# An antibody Fv against an Immunity protein 45 domain

A single loop tyrosine of the target sat between the heavy and light chains of the starting antibody, touched by both. The target was an Immunity protein 45 domain-containing protein from Oscillospiraceae, possibly just one domain of it. All structures were modeled, so every effect on binding described here is a prediction rather than a measurement.

Target sequence: MKLTDCPKPHLYRGTVLRFIGTYPFDKEYVDFMICEYHSAKEDRCPLALYCVSGYHAGYLEYVFPKEAQAEDAVAISTEWLKESWQTKVYDGCTANKVTVIG

Starting Fv: VH: QVQLVQSGAEVKKPGASVKVSCKASGYTDDKDLDNWMRQAPGQGLEWMGWIRLGNGLTKYADKFQGRVTFTLDTSISTAYMELSRLRSDDTAVYYCARFDEKTKTFLYWGQGTLVTVSS VL: DVVMTQSPLSLPVTLGQPASISCRSSQSLQDGNGTNRLHWYLQKPGQSPQLLIYKASNRLSGVPDRFSGSGSGTDFTLKISRVEAEDVGVYYCMQLLVAPATFGQGTKLEIK

A model of the two together, with the target as the first chain:
């Protein structure tokens, strides 16, 4: 299911976002997983994206800002992610080319 | 702003190895990639691969797989390219370059290192 | 691998006259955002390559406005509206949509 068509208001840890990568990724599926992320320094969203596919597996790709967090949940707002994917998360594709898995 | 300074020219015999250094000054991020290219005399540019500064992960062009190794010494902000089993057609200027996320290309280049392989 | 083909390979130009360099790729260079991952470099004699145009048409800050890039998909053009003596060197197009990075053969621009 494409991110832009996702009916879920919240995306929880373990959710995988799949897209076709560009350099330095090979032109293949790239999987970013929503994972727990705990910074010692501030009141921030406790979630981040880690790559879980290919040569970049295990690498921290993006730390979500506070405004990305859903109300009353340890989750990412789906609407925030749709609006912010291209400009804040990954500018190599539009949100309608991202597949939500899990 | 990033400046990349490479080690000096080398003369090698066939069968030897060469190790070229690329020292970065200025801003460096764990996500950054140092890329390596080479250019034989009078010829075009050829990509050799990249190394990720934050974790040392490497990607090598197929042509060089098995002969090239990239490494890092993060304590001195330096990447290395080692090419083994040199032959005369490895004579080239070797460049390091930094991939830039905004431009999506190689924005900062080292000055180049001439490696000459001759008997 | 994406094959990049430049023409012409040799480009003698009279000072003050325009110049045009063509670059073609064996496959589309558009990413998932529609951005063309095609770039132009100039290598002046004895120097490292320097970036002129990124993402097909974006002039790097500090590059004179007589340089322009255009094209999309598989066909791209670099134009110099009025060639100056300092423009001498070899011009390369390069794709960076996917690994391996691949360069055109180069176009040597000379003042005749």
């Amino acid at each position: 299911m494409k991110l832009t068509d996702c009916p879920k208001p919240h995306l929880y840890r373990g959710t995988v976002l799949r897209f076709i990568g560009t350099y330095p990724f090979d032109k293949e599926y790239v999987d970013f997983m929503i994972c727990e992320y705990h910074s010692a320094k501030e009141d921030r969203c406790p979630l981040a994206l880690y790559c879980v596919s290919g040569y970049h597996a295990g690498y921290l790709e993006y730390v979500f800002p506070k405004e990305a967090q859903a109300e009353d949940a340890v989750a990412i707002s789906t609407e925030w992610l749709k609006e912010s994917w291209q400009t804040k998360v990954y500018d190599g594709c539009t949100a309608n080319k991202v597949t939500v898995i899990g | 702003q990033v400046q990349l300074v490479q080690s000096g020219a080398e003369v090698k015999k066939p069968g030897a190895s060469v190790k070229v250094s690329c020292k970065a000054s200025g801003y460096t991020d764990d996500k950054d990639l140092d890329n390596w290219m080479r250019q034989a005399p009078g010829q075009g540019l050829e990509w050799m691969g990249w190394i990720r500064l934050g974790n040392g992960l490497t990607k090598y062009a197929d042509k060089f797989q098995g002969r090239v190794t990239f490494t890092l010494d993060t304590s001195i902000s330096t990447a290395y390219m080692e090419l083994s089993r040199l032959r005369s057609d490895d004579t080239a200027v070797y460049y390091c370059a930094r991939f830039d996320e905004k431009t999506k290309t190689f924005l900062y280049w080292g000055q180049g290192t001439l490696v000459t392989v001759s008997s | 691998d994406v094959v990049m083909t430049q023409s012409p390979l040799s480009l003698p130009v009279t000072l003050g006259q325009p110049a045009s360099i063509s670059c073609r790729s064996s496959q589309s260079l558009q990413d998932g955002n529609g951005t063309n991952r095609l770039h132009w470099y100039l290598q002046k004699p004895g120097q490292s390559p320097q970036l002129l145009i990124y993402k097909a048409s974006n002039r790097l800050s500090g590059v004179p406005d007589r340089f322009s890039g255009s094209g999309s998909g598989t066909d791209f053009t670099l134009k110099i509206s009025r060639v100056e003596a300092e423009d001498v060197g070899v011009y390369y197009c390069m794709q960076l949509l996917v690994a391996p990075a691949t360069f055109g053969q180069g176009t040597k621009l000379e003042i005749k």

Numbering runs sequentially along each chain, with no antibody scheme applied. Binder residues carry H: or L: for the heavy or light chain, and target residues have no prefix. Each mutant was made from, and compared with, the parent sequence, meaning the best design at that point.

The tyrosine, Y23, lay among H:W47, H:W50, H:F99, H:F106, L:L96 and L:A99, with hydrogen bonds to H:N35, H:W47 and the backbone of L:L97. Nearby, CDR-H1 and CDR-H2 covered the stretch from Y55 to E61, while CDR-L1 ran along the loop from D91 to K97.

## The heavy chain beside Y55 and Y59

The first mutant combined K to N at position H:31 with L to K at position H:57, and it ranked far worse. H:K31 had rested against Y59 and hydrogen-bonded to the backbone of E61. The shorter asparagine touched H56 and Y59 but lost that bond. H:K57 still met Y55, although it placed a charge where leucine had offered a nonpolar surface, and H:K59 lost its contact with the same tyrosine. Either mutation could have been responsible.

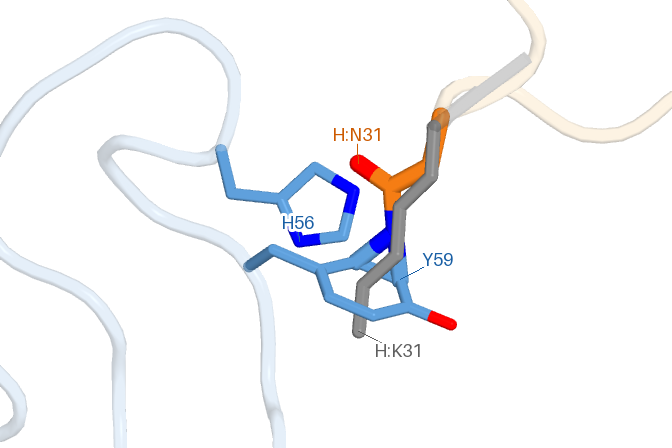
K to N at position H:31 near H56 and Y59, with the old binder laid onto the new pose, the old side chain gray, the new one orange and target residues blue. Dashes in these pictures mark polar contacts in a single prediction; the description keeps to bonds found in a majority of the models.

## Around Y23 and the G92 loop

F to N at position H:106, together with G to E at position L:32, ranked worse than the parent sequence. The phenylalanine had formed part of the wall around Y23, whereas asparagine found no lasting contact. L:G32 had used its backbone to hydrogen-bond with G92, T94 and K97, and glutamate gave this up to lie against I20. Gains elsewhere, including a salt bridge from H:R52 to E61, apparently did not cover the losses.

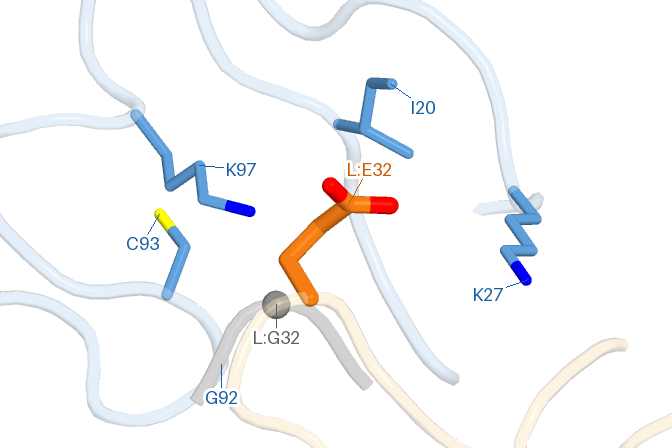
G to E at position L:32, with target residues I20, K27, G92, C93 and K97.

Pairing D to G at position L:31 with L to F at position L:97 also gave a worse rank. L:D31 had leaned on G92, and glycine only grazed D91. The larger L:F97 reached G92 while keeping the T22 contact and the backbone bond to Y23. However, the bond from H:W47 to Y23 and the salt bridge from H:K59 to D26 disappeared, suggesting that the disturbance had spread to the heavy chain.

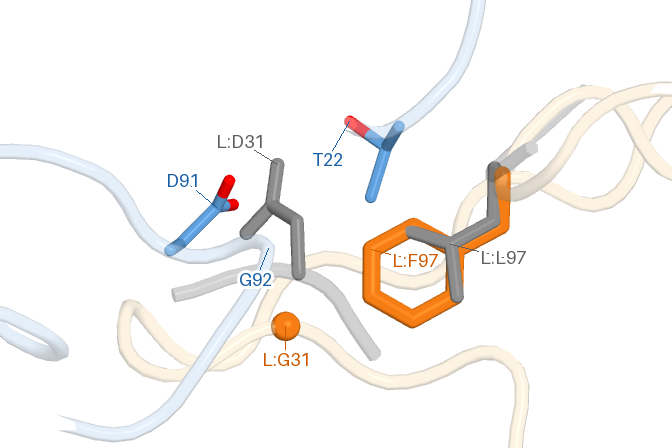
L to F at position L:97 and D to G at position L:31 near T22, D91 and G92, with the old binder laid onto the new pose.

## CDR-H2 along G58 and Y59

With N to M at position H:55 and G to D at position L:34, the next mutant ranked better and became the parent sequence. Asparagine had hardly reached Y59, but methionine lay across G58 and Y59 and bonded to Y59 through its backbone. H:R52 gained a backbone bond to Y59 and a salt bridge with E61, and H:L33 reached Y23. L:D34 merely brushed K97, where glycine had made no stable contact. A long nonpolar side chain plausibly suited the Y59 surface, although the two mutations were not separated.

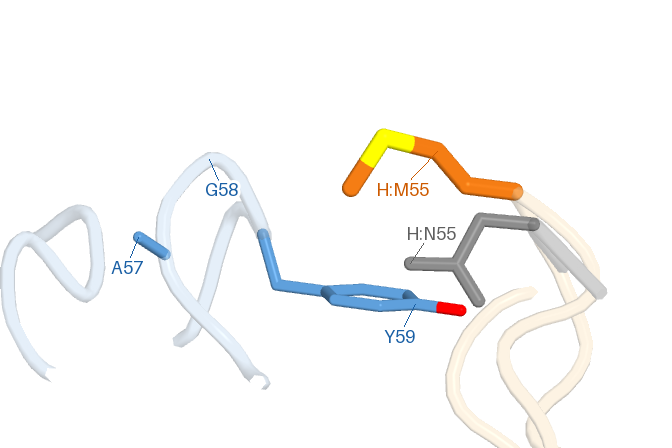
N to M at position H:55, beside A57, G58 and Y59.

L to P at position H:53, combined with the reversion M to N at position H:55, ranked worse. The backbone of H:L53 had hydrogen-bonded to Y59, and proline, which lacks an amide hydrogen and restricts the loop, lost touch with the target. Asparagine still met Y59 but had neither methionine's G58 contact nor its backbone bond. H:R52 lost its backbone bond to Y59 too, so the loop as a whole seemed less well seated.

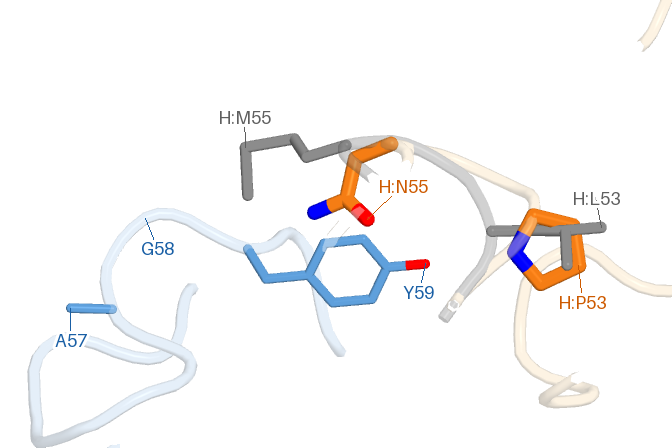
M to N at position H:55 and L to P at position H:53, with A57, G58 and Y59.

A mutant carrying L to I at position H:33 and R to Q at position H:52 ranked worse as well. Isoleucine kept P24 but exchanged Y23 for Y55. Arginine had engaged H56, Y59 and E61, whereas glutamine turned to Y55 and bonded to its backbone. A shorter, neutral side chain could not replace the salt bridge with E61, which may explain part of the decline. H:W50 also came away from P24 and H56.

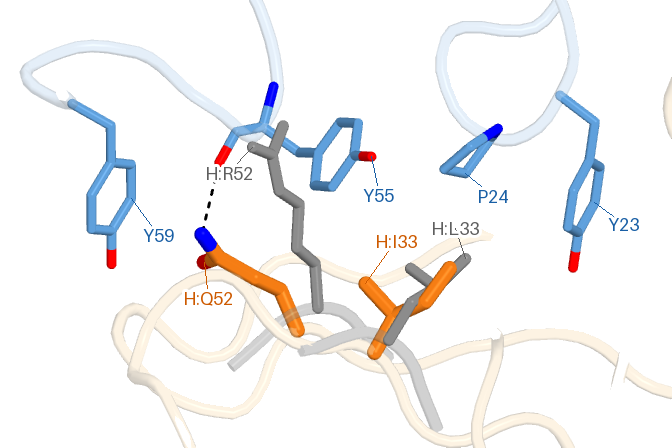
R to Q at position H:52 and L to I at position H:33 among Y23, P24, Y55 and Y59, with the old binder laid onto the new pose.

## CDR-L1 and the rim of the interface

T to D at position L:35 left the rank about the same. Neither residue made a persistent contact with the target, so the added charge had no evident partner. The mutation was not kept.

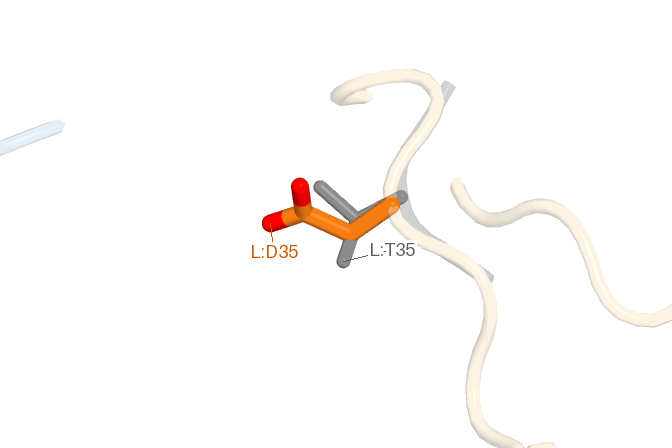
T to D at position L:35, with no target residue close enough to be drawn.

K to Q at position H:31 plus D to S at position L:31 ranked worse. In this parent sequence H:K31 only skimmed L60 and E61, while glutamine hydrogen-bonded to H56 and touched Y59. L:S31 met G92 as the aspartate had. These local contacts did not explain the result. The cost may have lain elsewhere, since H:L33 left Y23, H:W50 left P24 and H:R52 lost its backbone bond to Y59.

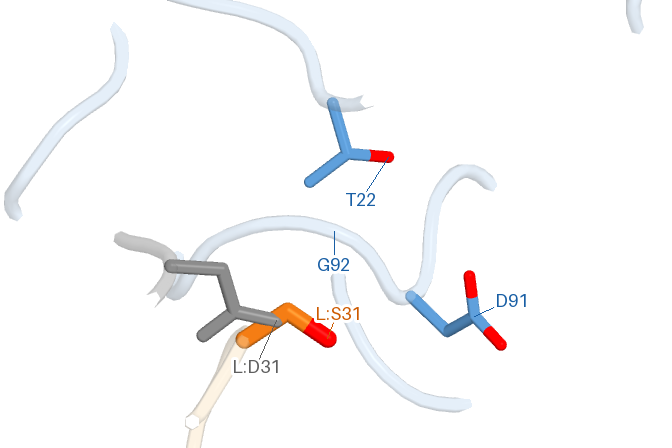
D to S at position L:31, shown with T22, D91 and G92.

The combination of L to A at position H:107 and N to S at position L:36 ranked better, and both mutations were carried forward. Neither position held on to the target before or after. L:N33, however, gained hydrogen bonds to D91 and to the backbone of C93 and T94. Smaller side chains behind the interface may have let CDR-L1 settle differently, but the effect could not be assigned to either mutation.

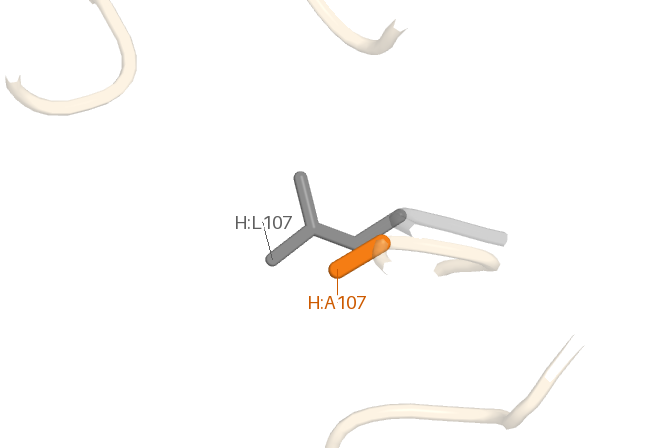
L to A at position H:107, with no target residue near enough to show.

## Contacts at Y23, D26 and Y55

On its own, A to S at position L:99 ranked better, giving a new parent sequence. Alanine had touched Y23, while serine hydrogen-bonded to D26 through both its side chain and its backbone. A small hydroxyl group is a good partner for a carboxylate. That pairing probably outweighed the loss of H:W47's packing against Y23 and a new close approach between the like charges of L:D31 and D91.

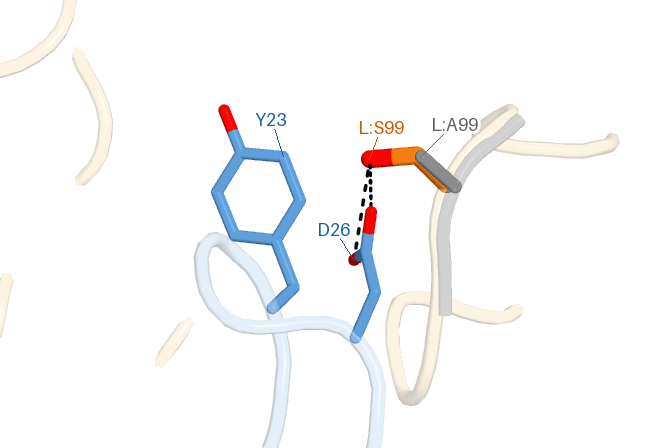
A to S at position L:99, next to Y23 and D26.

N to Y at position H:35 with T to I at position H:58 ranked far worse. The asparagine's hydrogen bond to Y23 gave way to contact from a much bulkier ring, while H:I58 kept the backbone bond to Y55 that threonine had made. Bonds from H:K31 to E61 and from H:M55 to Y59 were also lost. Crowding and a missing polar partner at Y23 seemed the likelier cause, though the isoleucine could have contributed.

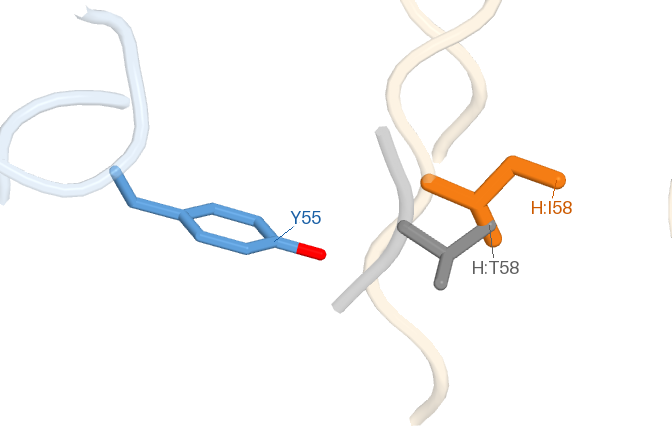
T to I at position H:58, beside Y55.

The rank was essentially unchanged by D to N at position H:30 together with S to T at position L:99, so the parent sequence stayed. Both residues at H:30 only grazed Y59. Threonine preserved serine's hydrogen bonds to D26 and added packing against Y23 and D26. This fitted the idea that the hydroxyl mattered more than an extra methyl group.

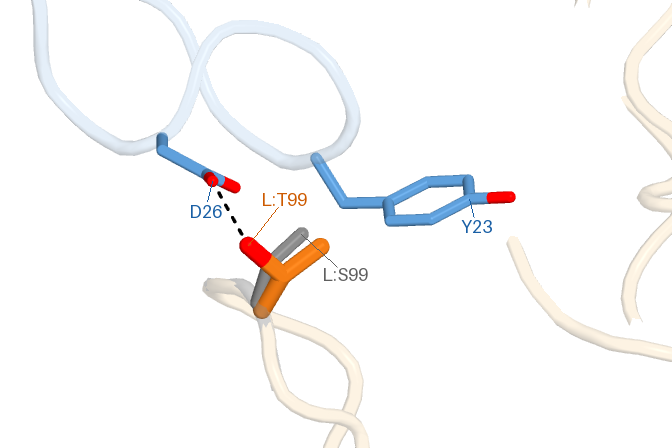
S to T at position L:99, with Y23 and D26.

The single mutation L to N at position H:57 ranked far worse. Leucine had spanned Y55, H56 and Y59, while asparagine reached only Y55, adding a hydrogen bond to its backbone. Neither that bond nor the separation of L:D31 from D91 made up the difference. Taken with the earlier lysine mutant, this suggested that the aromatic patch favored a nonpolar side chain here.

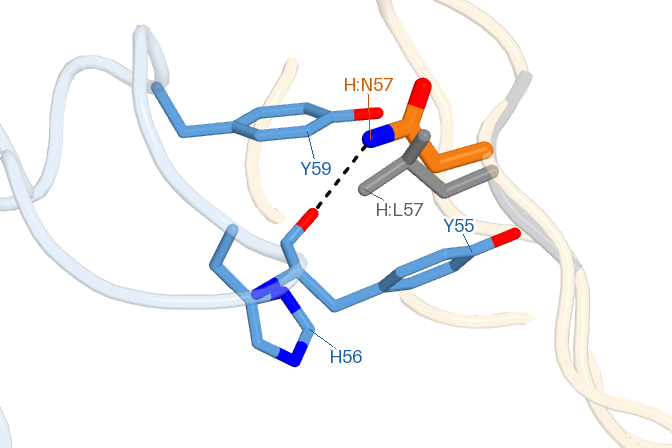
L to N at position H:57, among Y55, H56 and Y59.

## Around I20, T22 and K27

Changing G to Y at position L:32 produced about the same rank, and the glycine was retained. Unlike the earlier glutamate, tyrosine preserved the backbone bonds to G92, T94 and K97, and it also lay against I20, C93 and K97. Meanwhile L:N33 lost its bonds to the backbone of C93 and T94, perhaps cancelling the gain. The position evidently had room for a large side chain.

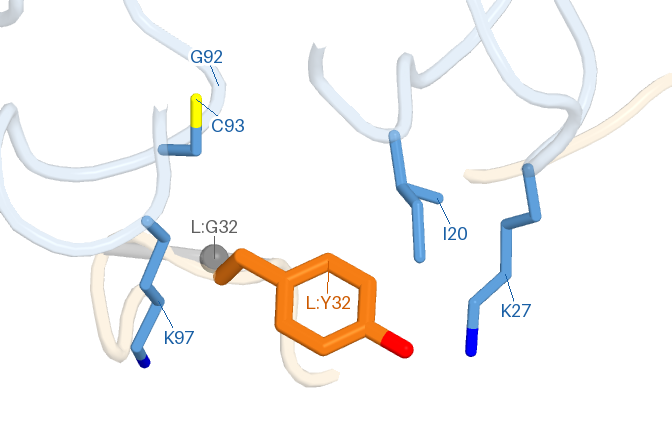
G to Y at position L:32, with I20, K27, G92, C93 and K97.

N to T at position H:35 alongside L to S at position L:97 ranked worse. Threonine scarcely reached Y23 and lost the asparagine's hydrogen bond. Serine kept the backbone bond to Y23 and formed a hydrogen bond to K27, but gave up leucine's packing against T22 and K27. Either loss could have accounted for the result.

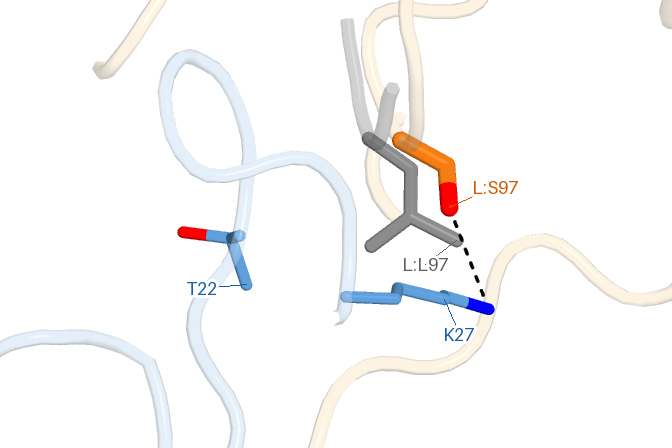
L to S at position L:97, near T22 and K27.

## The whole interface

The best design was the mutant that introduced L:S99, and it ranked far better than the start, with a confidently predicted interface. It carried N to M at position H:55, L to A at position H:107, G to D at position L:34, N to S at position L:36 and A to S at position L:99.

Final Fv: VH: QVQLVQSGAEVKKPGASVKVSCKASGYTDDKDLDNWMRQAPGQGLEWMGWIRLGMGLTKYADKFQGRVTFTLDTSISTAYMELSRLRSDDTAVYYCARFDEKTKTFAYWGQGTLVTVSS VL: DVVMTQSPLSLPVTLGQPASISCRSSQSLQDGNDTSRLHWYLQKPGQSPQLLIYKASNRLSGVPDRFSGSGSGTDFTLKISRVEAEDVGVYYCMQLLVSPATFGQGTKLEIK

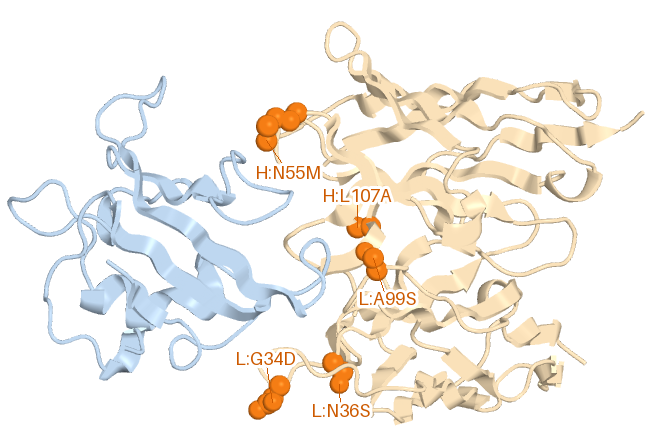
The final complex, with the target pale blue, the binder pale orange and side chains that differ from the start as orange spheres.

The predictions favored a binder that surrounded Y23 with aromatic and aliphatic side chains, namely H:L33, H:W50, H:F99 and L:L96, and offered it a compact hydrogen-bonding partner in H:N35. Along Y55 to Y59, they favored nonpolar residues at H:57 and probably H:55, a CDR-H2 backbone free to hydrogen-bond, and an arginine at H:52 reaching H56 and E61. On the light chain, they favored a small hydroxyl residue at L:99 for D26, leucine at L:97 against T22 and K27, and hydrogen bonds from L:32 and L:N33 to the G92 loop.

The clearest thing to avoid was a polar residue at H:57, which, like the benefit of serine at L:99, was shown by a single mutation. Paired mutations argued less directly against proline at H:53 and against replacing H:K31, H:N35, H:R52, H:F106, L:D31 or L:L97. In these models, a new hydrogen bond helped at the charged D26, but it was a poor exchange for nonpolar cover over Y55, H56 and Y59.